The target was a DUF3168 domain-containing protein from Chromobacterium.

Target sequence: MSDKKPPTKPQQVEDSLAELLCRITRSNGYRTNIGQFVQIEGAQLRDDEAVLVICGLEEDISGRAGAGQYRCSATMTLQAQVCGIGPDYRRQAHAILADIKRCLRTNSMPPGLLRGAVQLSKTKIEPMPDDGAGVTLATVELTVEYDDPAE

Starting binder sequence: GKLGDRFEVLSFRLLMERPYSRGYRFLVRSSSGRKLIAFVILSPRGYANLTIVRKARRKGDKWIATKEKPELSQEQRRRIVDEALEALRRNQ

Predicted complex (target, then binder):
Amino acid sequence: MSDKKPPTKPQQVEDSLAELLCRITRSNGYRTNIGQFVQIEGAQLRDDEAVLVICGLEEDISGRAGAGQYRCSATMTLQAQVCGIGPDYRRQAHAILADIKRCLRTNSMPPGLLRGAVQLSKTKIEPMPDDGAGVTLATVELTVEYDDPAE
Amino acid sequence: GKLGDRFEVLSFRLLMERPYSRGYRFLVRSSSGRKLIAFVILSPRGYANLTIVRKARRKGDKWIATKEKPELSQEQRRRIVDEALEALRRNQ
């Protein structure tokens, strides 16, 4: 028991996605530095102006694959949370969404982790208004496919 | 810090409901008596995804969020989230 087992396949997918998104910095040629503020679901209060949260992994098991593995498809949500509402914050949300799309188009997950590429299915920007302040949410829904040995 | 380590939810309001998230606004009082506004977005499973905290100011008979961020430790932030979740559970 002193040695820990490697992360499960779904956990590896979450962690690897987070690591890819961390590349979104102006020094790497992106519009924003949102990659400096990536976190996995399980909220941490911040004093930053924006954060990118990897939310929820819902796994569907559709059958069996080679070597007795499970064939899985998972839906995930990325949510950029911009601390403010109004034109400037909406503009920042658009820039973050563009950076996420570029990041996921131009970078690959580790070899062998997924069957194919990350598939983006929906983006949206919506305000959560309040007197005096509010939050602009920029959401990306995506799907990944993988085979899980369930070891 | 100035806010202490205990927090009380005085009221809350649902701001937004979507299939994949619910957004709430909480009026919170610290043990030092200061008012804060917390914005919490919950996943479908009830995990807090977003927790933005702002100092509050009085406007008429209500408290509104300002742009000012309170100085909070990670422990204080966690306690605010815990109080917010407990308040929601009490009202289900």

All structures and effects on binding described here were computed, not measured in a laboratory.

The first trial made the change A65P in the binder's fifth strand, where Ala65 only grazed the target stretch from Asp130 to Ala133. Predicted affinity stayed about level, and the starting design was retained. Proline rested against target Gly132, while small gains and losses elsewhere may have cancelled out.

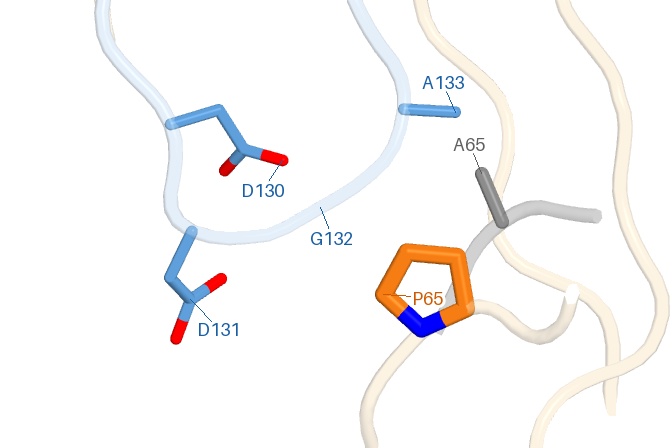
A65P, with the old side chain gray, the new one orange and target Asp130 to Ala133 blue. Throughout, dashed lines are the polar contacts of just the one model drawn; only those that persist from model to model count as bonds in the text.

In the fourth strand, I52F replaced an isoleucine that lay against target Cys83. The variant ranked higher and became the best design so far. Phe52 covered target Gly134 and Val135, and binder Asn49 gained a hydrogen bond to target Gln81. A broad ring probably suited the surface left open by glycine, which has no side chain.

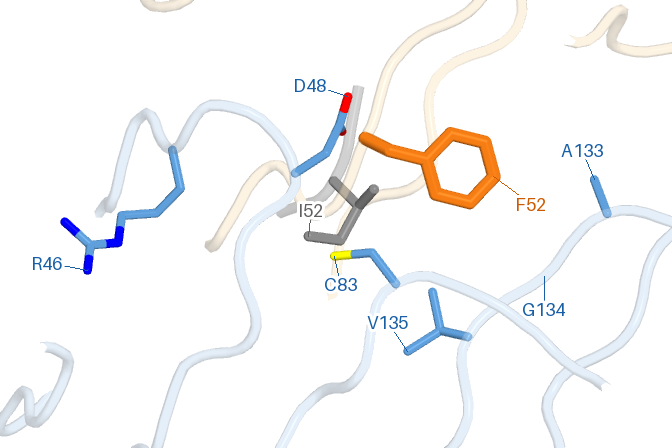
I52F with target Cys83, Gly134 and Val135.

Binder Arg54, in the same strand, formed a salt bridge with target Asp48. Changing it to lysine, R54K, was predicted to impair binding severely. Lysine kept the charge but made no steady contact, suggesting that the bridge needed arginine's reach or its forked tip.

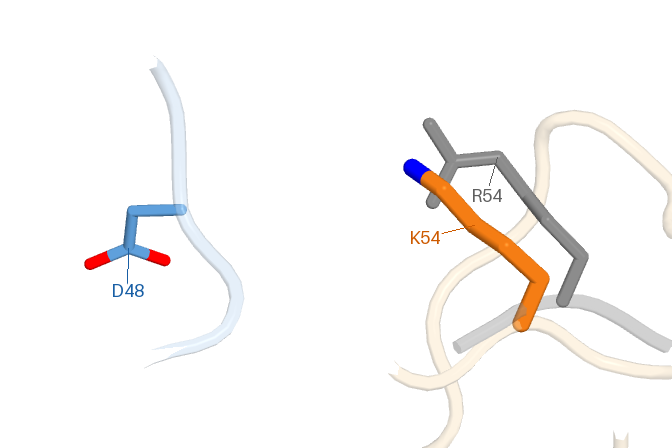
R54K with target Asp48.

Y47E put an acid in place of a fourth-strand tyrosine that leaned on target Glu41. It came out behind in the prediction. Glu47 hydrogen-bonded to the backbone of target Gly42, but also brought a negative charge close to Glu41, and the repulsion probably outweighed that bond.

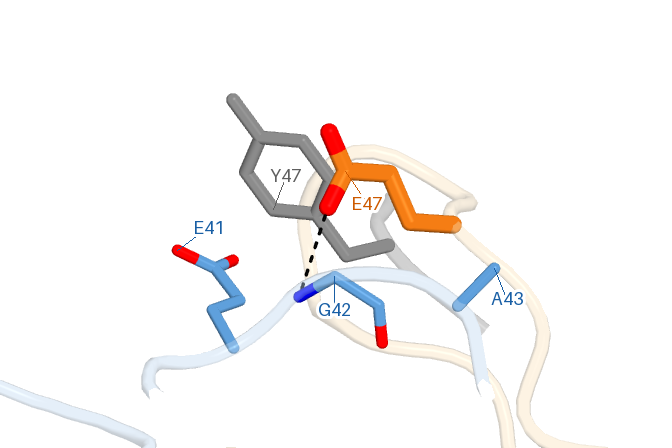
Y47E with target Glu41, Gly42 and Ala43.

A65I returned to the binder's Ala65, which now just brushed target Ala133. Predicted affinity fell steeply. The binder could no longer be placed reliably on the target; perhaps a bulky, branched side chain did not fit here.

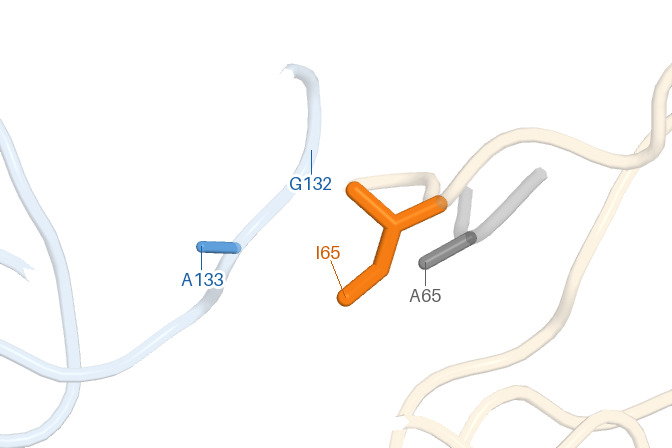
A65I with target Gly132 and Ala133.

The next trial, N49A, removed the fourth-strand amide that hydrogen-bonded to target Gln81. This design ranked far lower, and its position on the target was uncertain. Alanine's methyl group cannot make such a bond, so the pairing of amides may have been an important anchor.

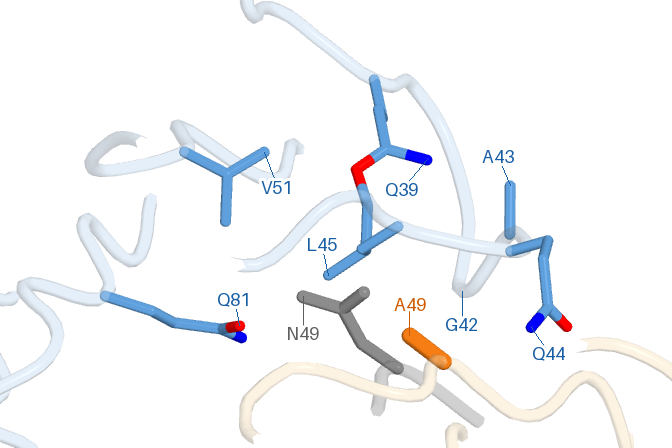
N49A with target Gln39, Gln44 and Gln81.

Y20K changed a loop tyrosine that sat against target Thr77. The result was expected to be a weaker binder. Lys20 formed a salt bridge with target Glu58, but binder Ser21 lost its hydrogen bond to target Gln79. The new charge pair apparently did not repay the loss of that bond and the ring's packing.

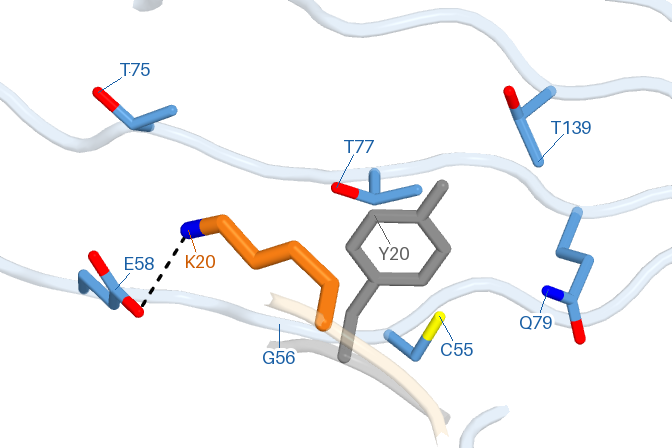
Y20K with target Glu58, Thr77 and Gln79.

A65P was then tried on the design carrying Phe52, again replacing the alanine that skimmed target Ala133. It ranked lower. Proline pressed against Ala133, and binder Val81 replaced binder Gln74 against target Leu45. These contacts did not clearly explain the decline, though proline often fits poorly in strands.

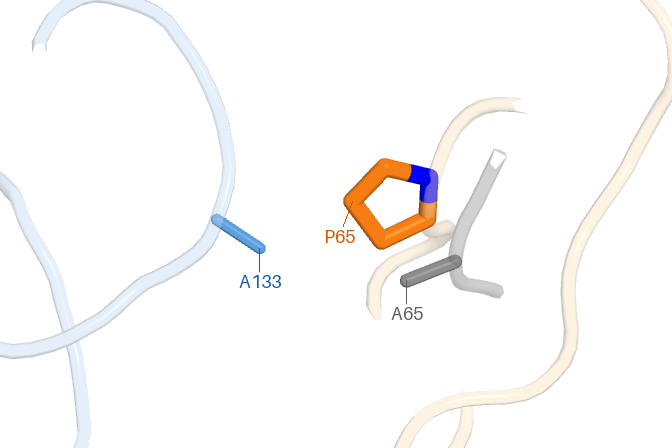
A65P with target Ala133.

In the binder's helix, R77E reversed the charge of an arginine that touched target Leu45 and formed a salt bridge with target Asp47. Predicted affinity dropped sharply, and no dependable bound arrangement emerged. Glutamate was probably repelled by the acidic loop that had attracted arginine.

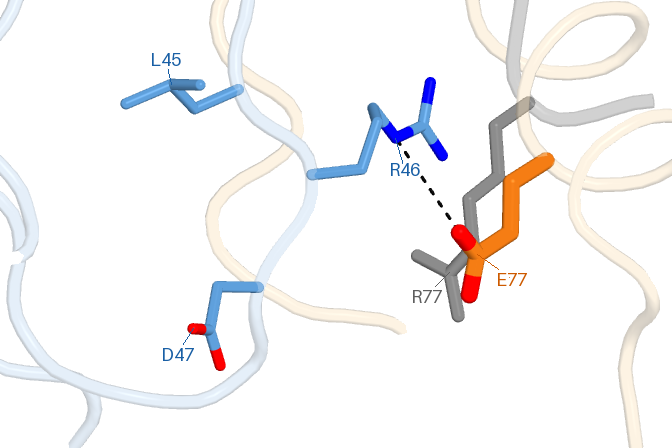
R77E with target Leu45, Arg46 and Asp47.

R25T shortened a second-strand arginine that lay along target Asp130 and paired with its charge. The change was predicted to impair binding. Threonine still touched Asp130 but could not form the salt bridge, which suggested that contact alone was not enough.

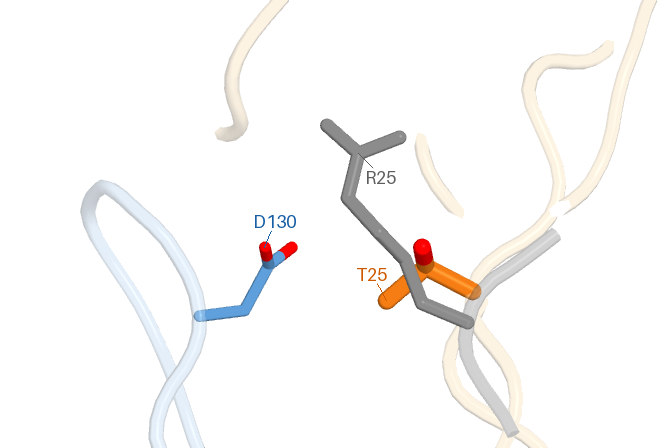
R25T with target Asp130.

Y47N offered another replacement for the binder tyrosine resting on target Glu41. It came out ahead in the prediction and was carried forward. Asn47 kept that contact and hydrogen-bonded to the backbone of target Ile40, while binder Arg45 gained a salt bridge with target Glu14. Unlike glutamate, the neutral amide could presumably engage the backbone without being repelled by Glu41.

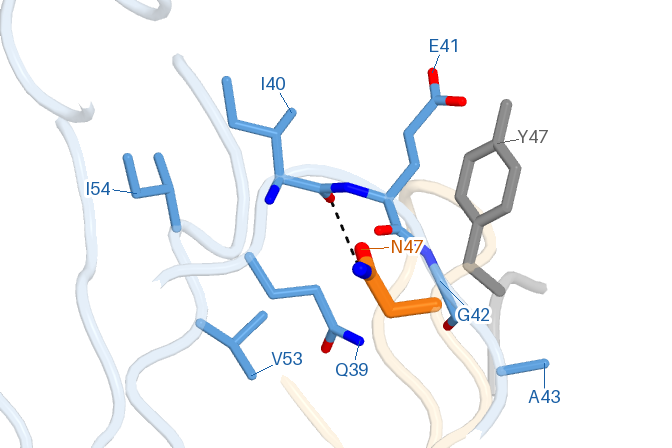
Y47N with target Gln39, Ile40 and Glu41.

S21A removed the second-strand hydroxyl that hydrogen-bonded to target Gln79. The variant ranked below the best design so far. Alanine hardly reached Gln79, and binder Asn47 lost its bond to the target backbone. Losing both bonds probably cost more than binder Arg45 recovered by pairing with target Glu41.

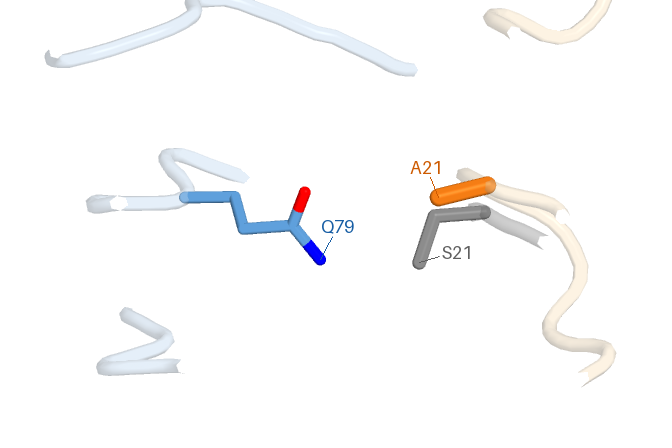
S21A with target Gln79.

K69A trimmed a loop lysine that lay against target Asp48 and formed a salt bridge with it. This was expected to be a much weaker binder. Alanine made only glancing contact with target Asp47 and Asp48, and binder Tyr20 and Arg45 also lost interactions. The bridge may have helped hold the whole binder in position.

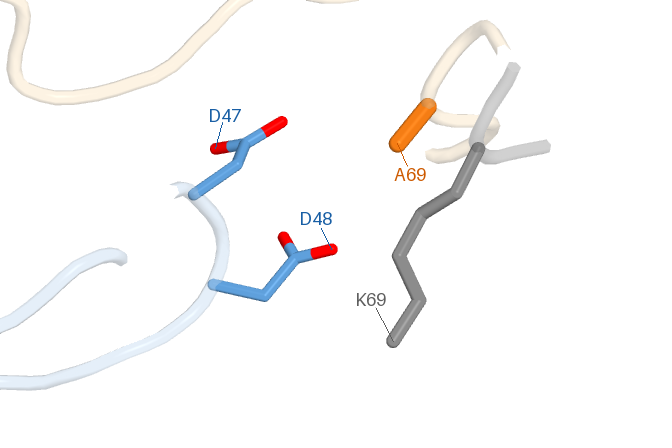
K69A with target Asp47 and Asp48.

In the first strand, R13Q neutralized another arginine paired with target Asp130. Predicted affinity fell. Glutamine found no lasting partner and the other contacts were unchanged, leaving the missing salt bridge as the likely cause.

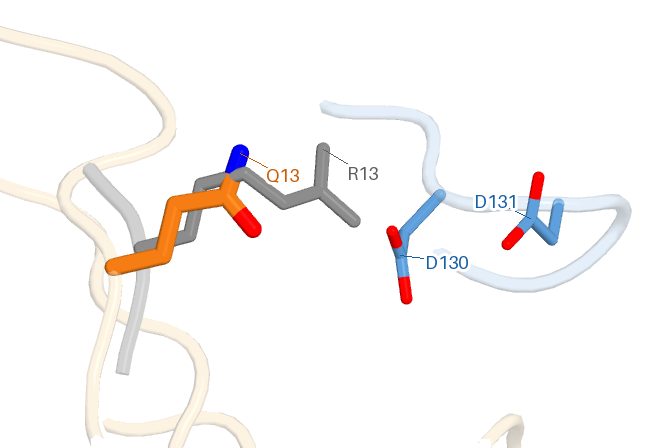
R13Q with target Asp130 and Asp131.

R77E was repeated on the design carrying Asn47, where the helix arginine touched target Asp47 and paired with its charge. It came out far behind in the prediction. Once more the binder had no reliable placement, consistent with repulsion between the two acids.

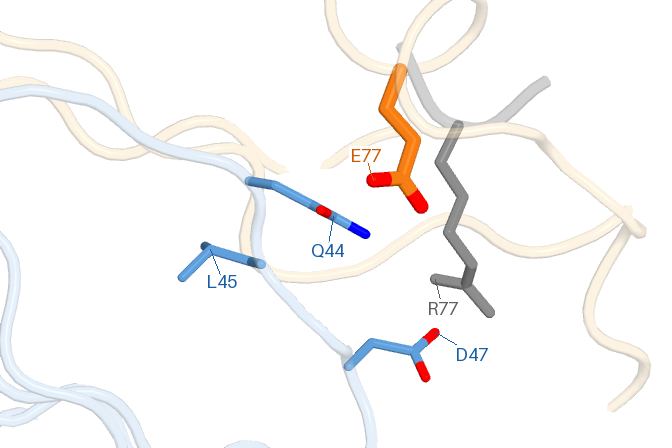
R77E with target Gln44, Leu45 and Asp47.

F39R replaced a third-strand phenylalanine that contacted target Met128, Asp130, Ala133, Gly134 and Val135. The design ranked far lower, with no convincing model of the complex. Although Asp130 offered an opposite charge, the patch was mostly nonpolar and probably suited an aromatic ring better than a charged group.

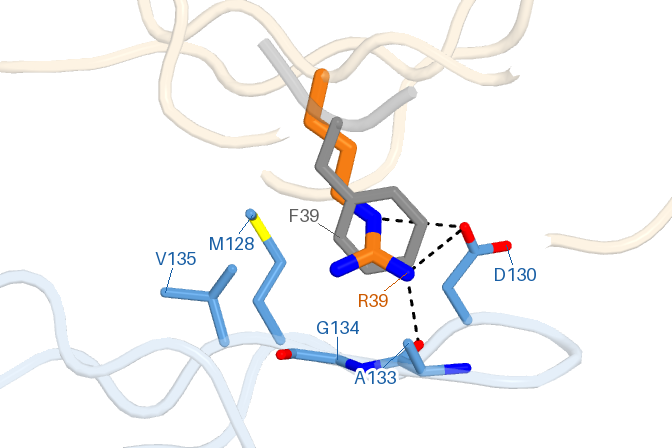
F39R with target Met128, Asp130 and Val135.

L15A cut back a first-strand leucine that rested on target Met128 and Asp130. Predicted affinity rose, and the change was kept. Ala15 touched only Asp130, but binder Arg18 now lay against target Met128 and Leu137, and binder Ile41 reached target Val135. The smaller side chain may have let its neighbors settle closer, outweighing contacts lost by binder Tyr20 and Arg25.

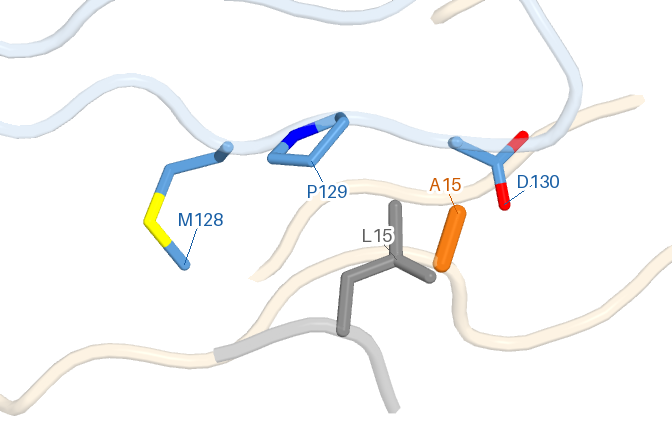
L15A with target Met128, Pro129 and Asp130.

F39Y added a hydroxyl to binder Phe39, which by then sat against target Val135. The change was predicted to improve binding and was retained. Tyrosine kept the same contact, preserving the ring that arginine had lacked, but the contacts did not explain its advantage over phenylalanine.

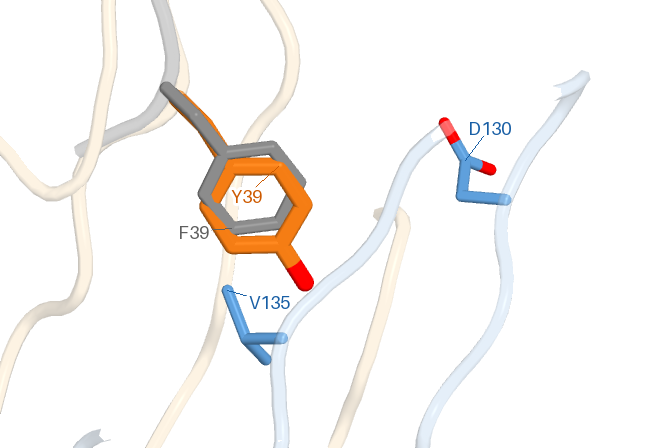
F39Y with target Asp130 and Val135.

The best design overall combined I52F, Y47N, L15A and F39Y. It ranked far higher than the starting design, and its interface was predicted with confidence.

Final binder sequence: GKLGDRFEVLSFRLAMERPYSRGYRFLVRSSSGRKLIAYVILSPRGNANLTFVRKARRKGDKWIATKEKPELSQEQRRRIVDEALEALRRNQ

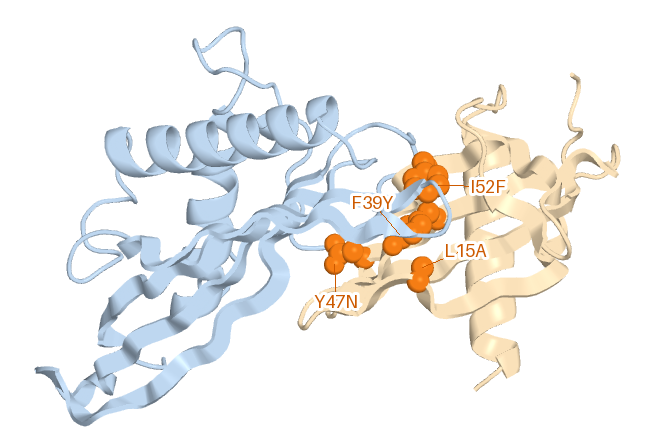
The final complex, with the target pale blue, the binder pale orange and the side chains changed by L15A, F39Y, Y47N and I52F as orange spheres.

The predictions favored a binder that met two acidic regions of the target with positive charge. Binder Arg54, Lys69 and Arg77 engaged target Asp47 and Asp48, and every replacement tried among them carried a large predicted cost, even lysine for arginine. Binder Arg13 and Arg25 paired with target Asp130, where losing a charge was less damaging but still unfavorable.

Against the nonpolar surface around target Val135, the predictions favored aromatic rings, Tyr39 and Phe52 in the binder. They also preferred tyrosine to lysine at binder position 20, and a small alanine to leucine at position 15. Neutral hydrogen-bonding side chains suited the polar sites: binder Ser21 for target Gln79, binder Asn49 for target Gln81, and binder Asn47 for the backbone of target Ile40. The features to avoid were acids facing target Glu41 or Asp47, arginine in place of the ring at binder position 39, alanine in place of binder Ser21 or Asn49, and isoleucine or proline in place of binder Ala65.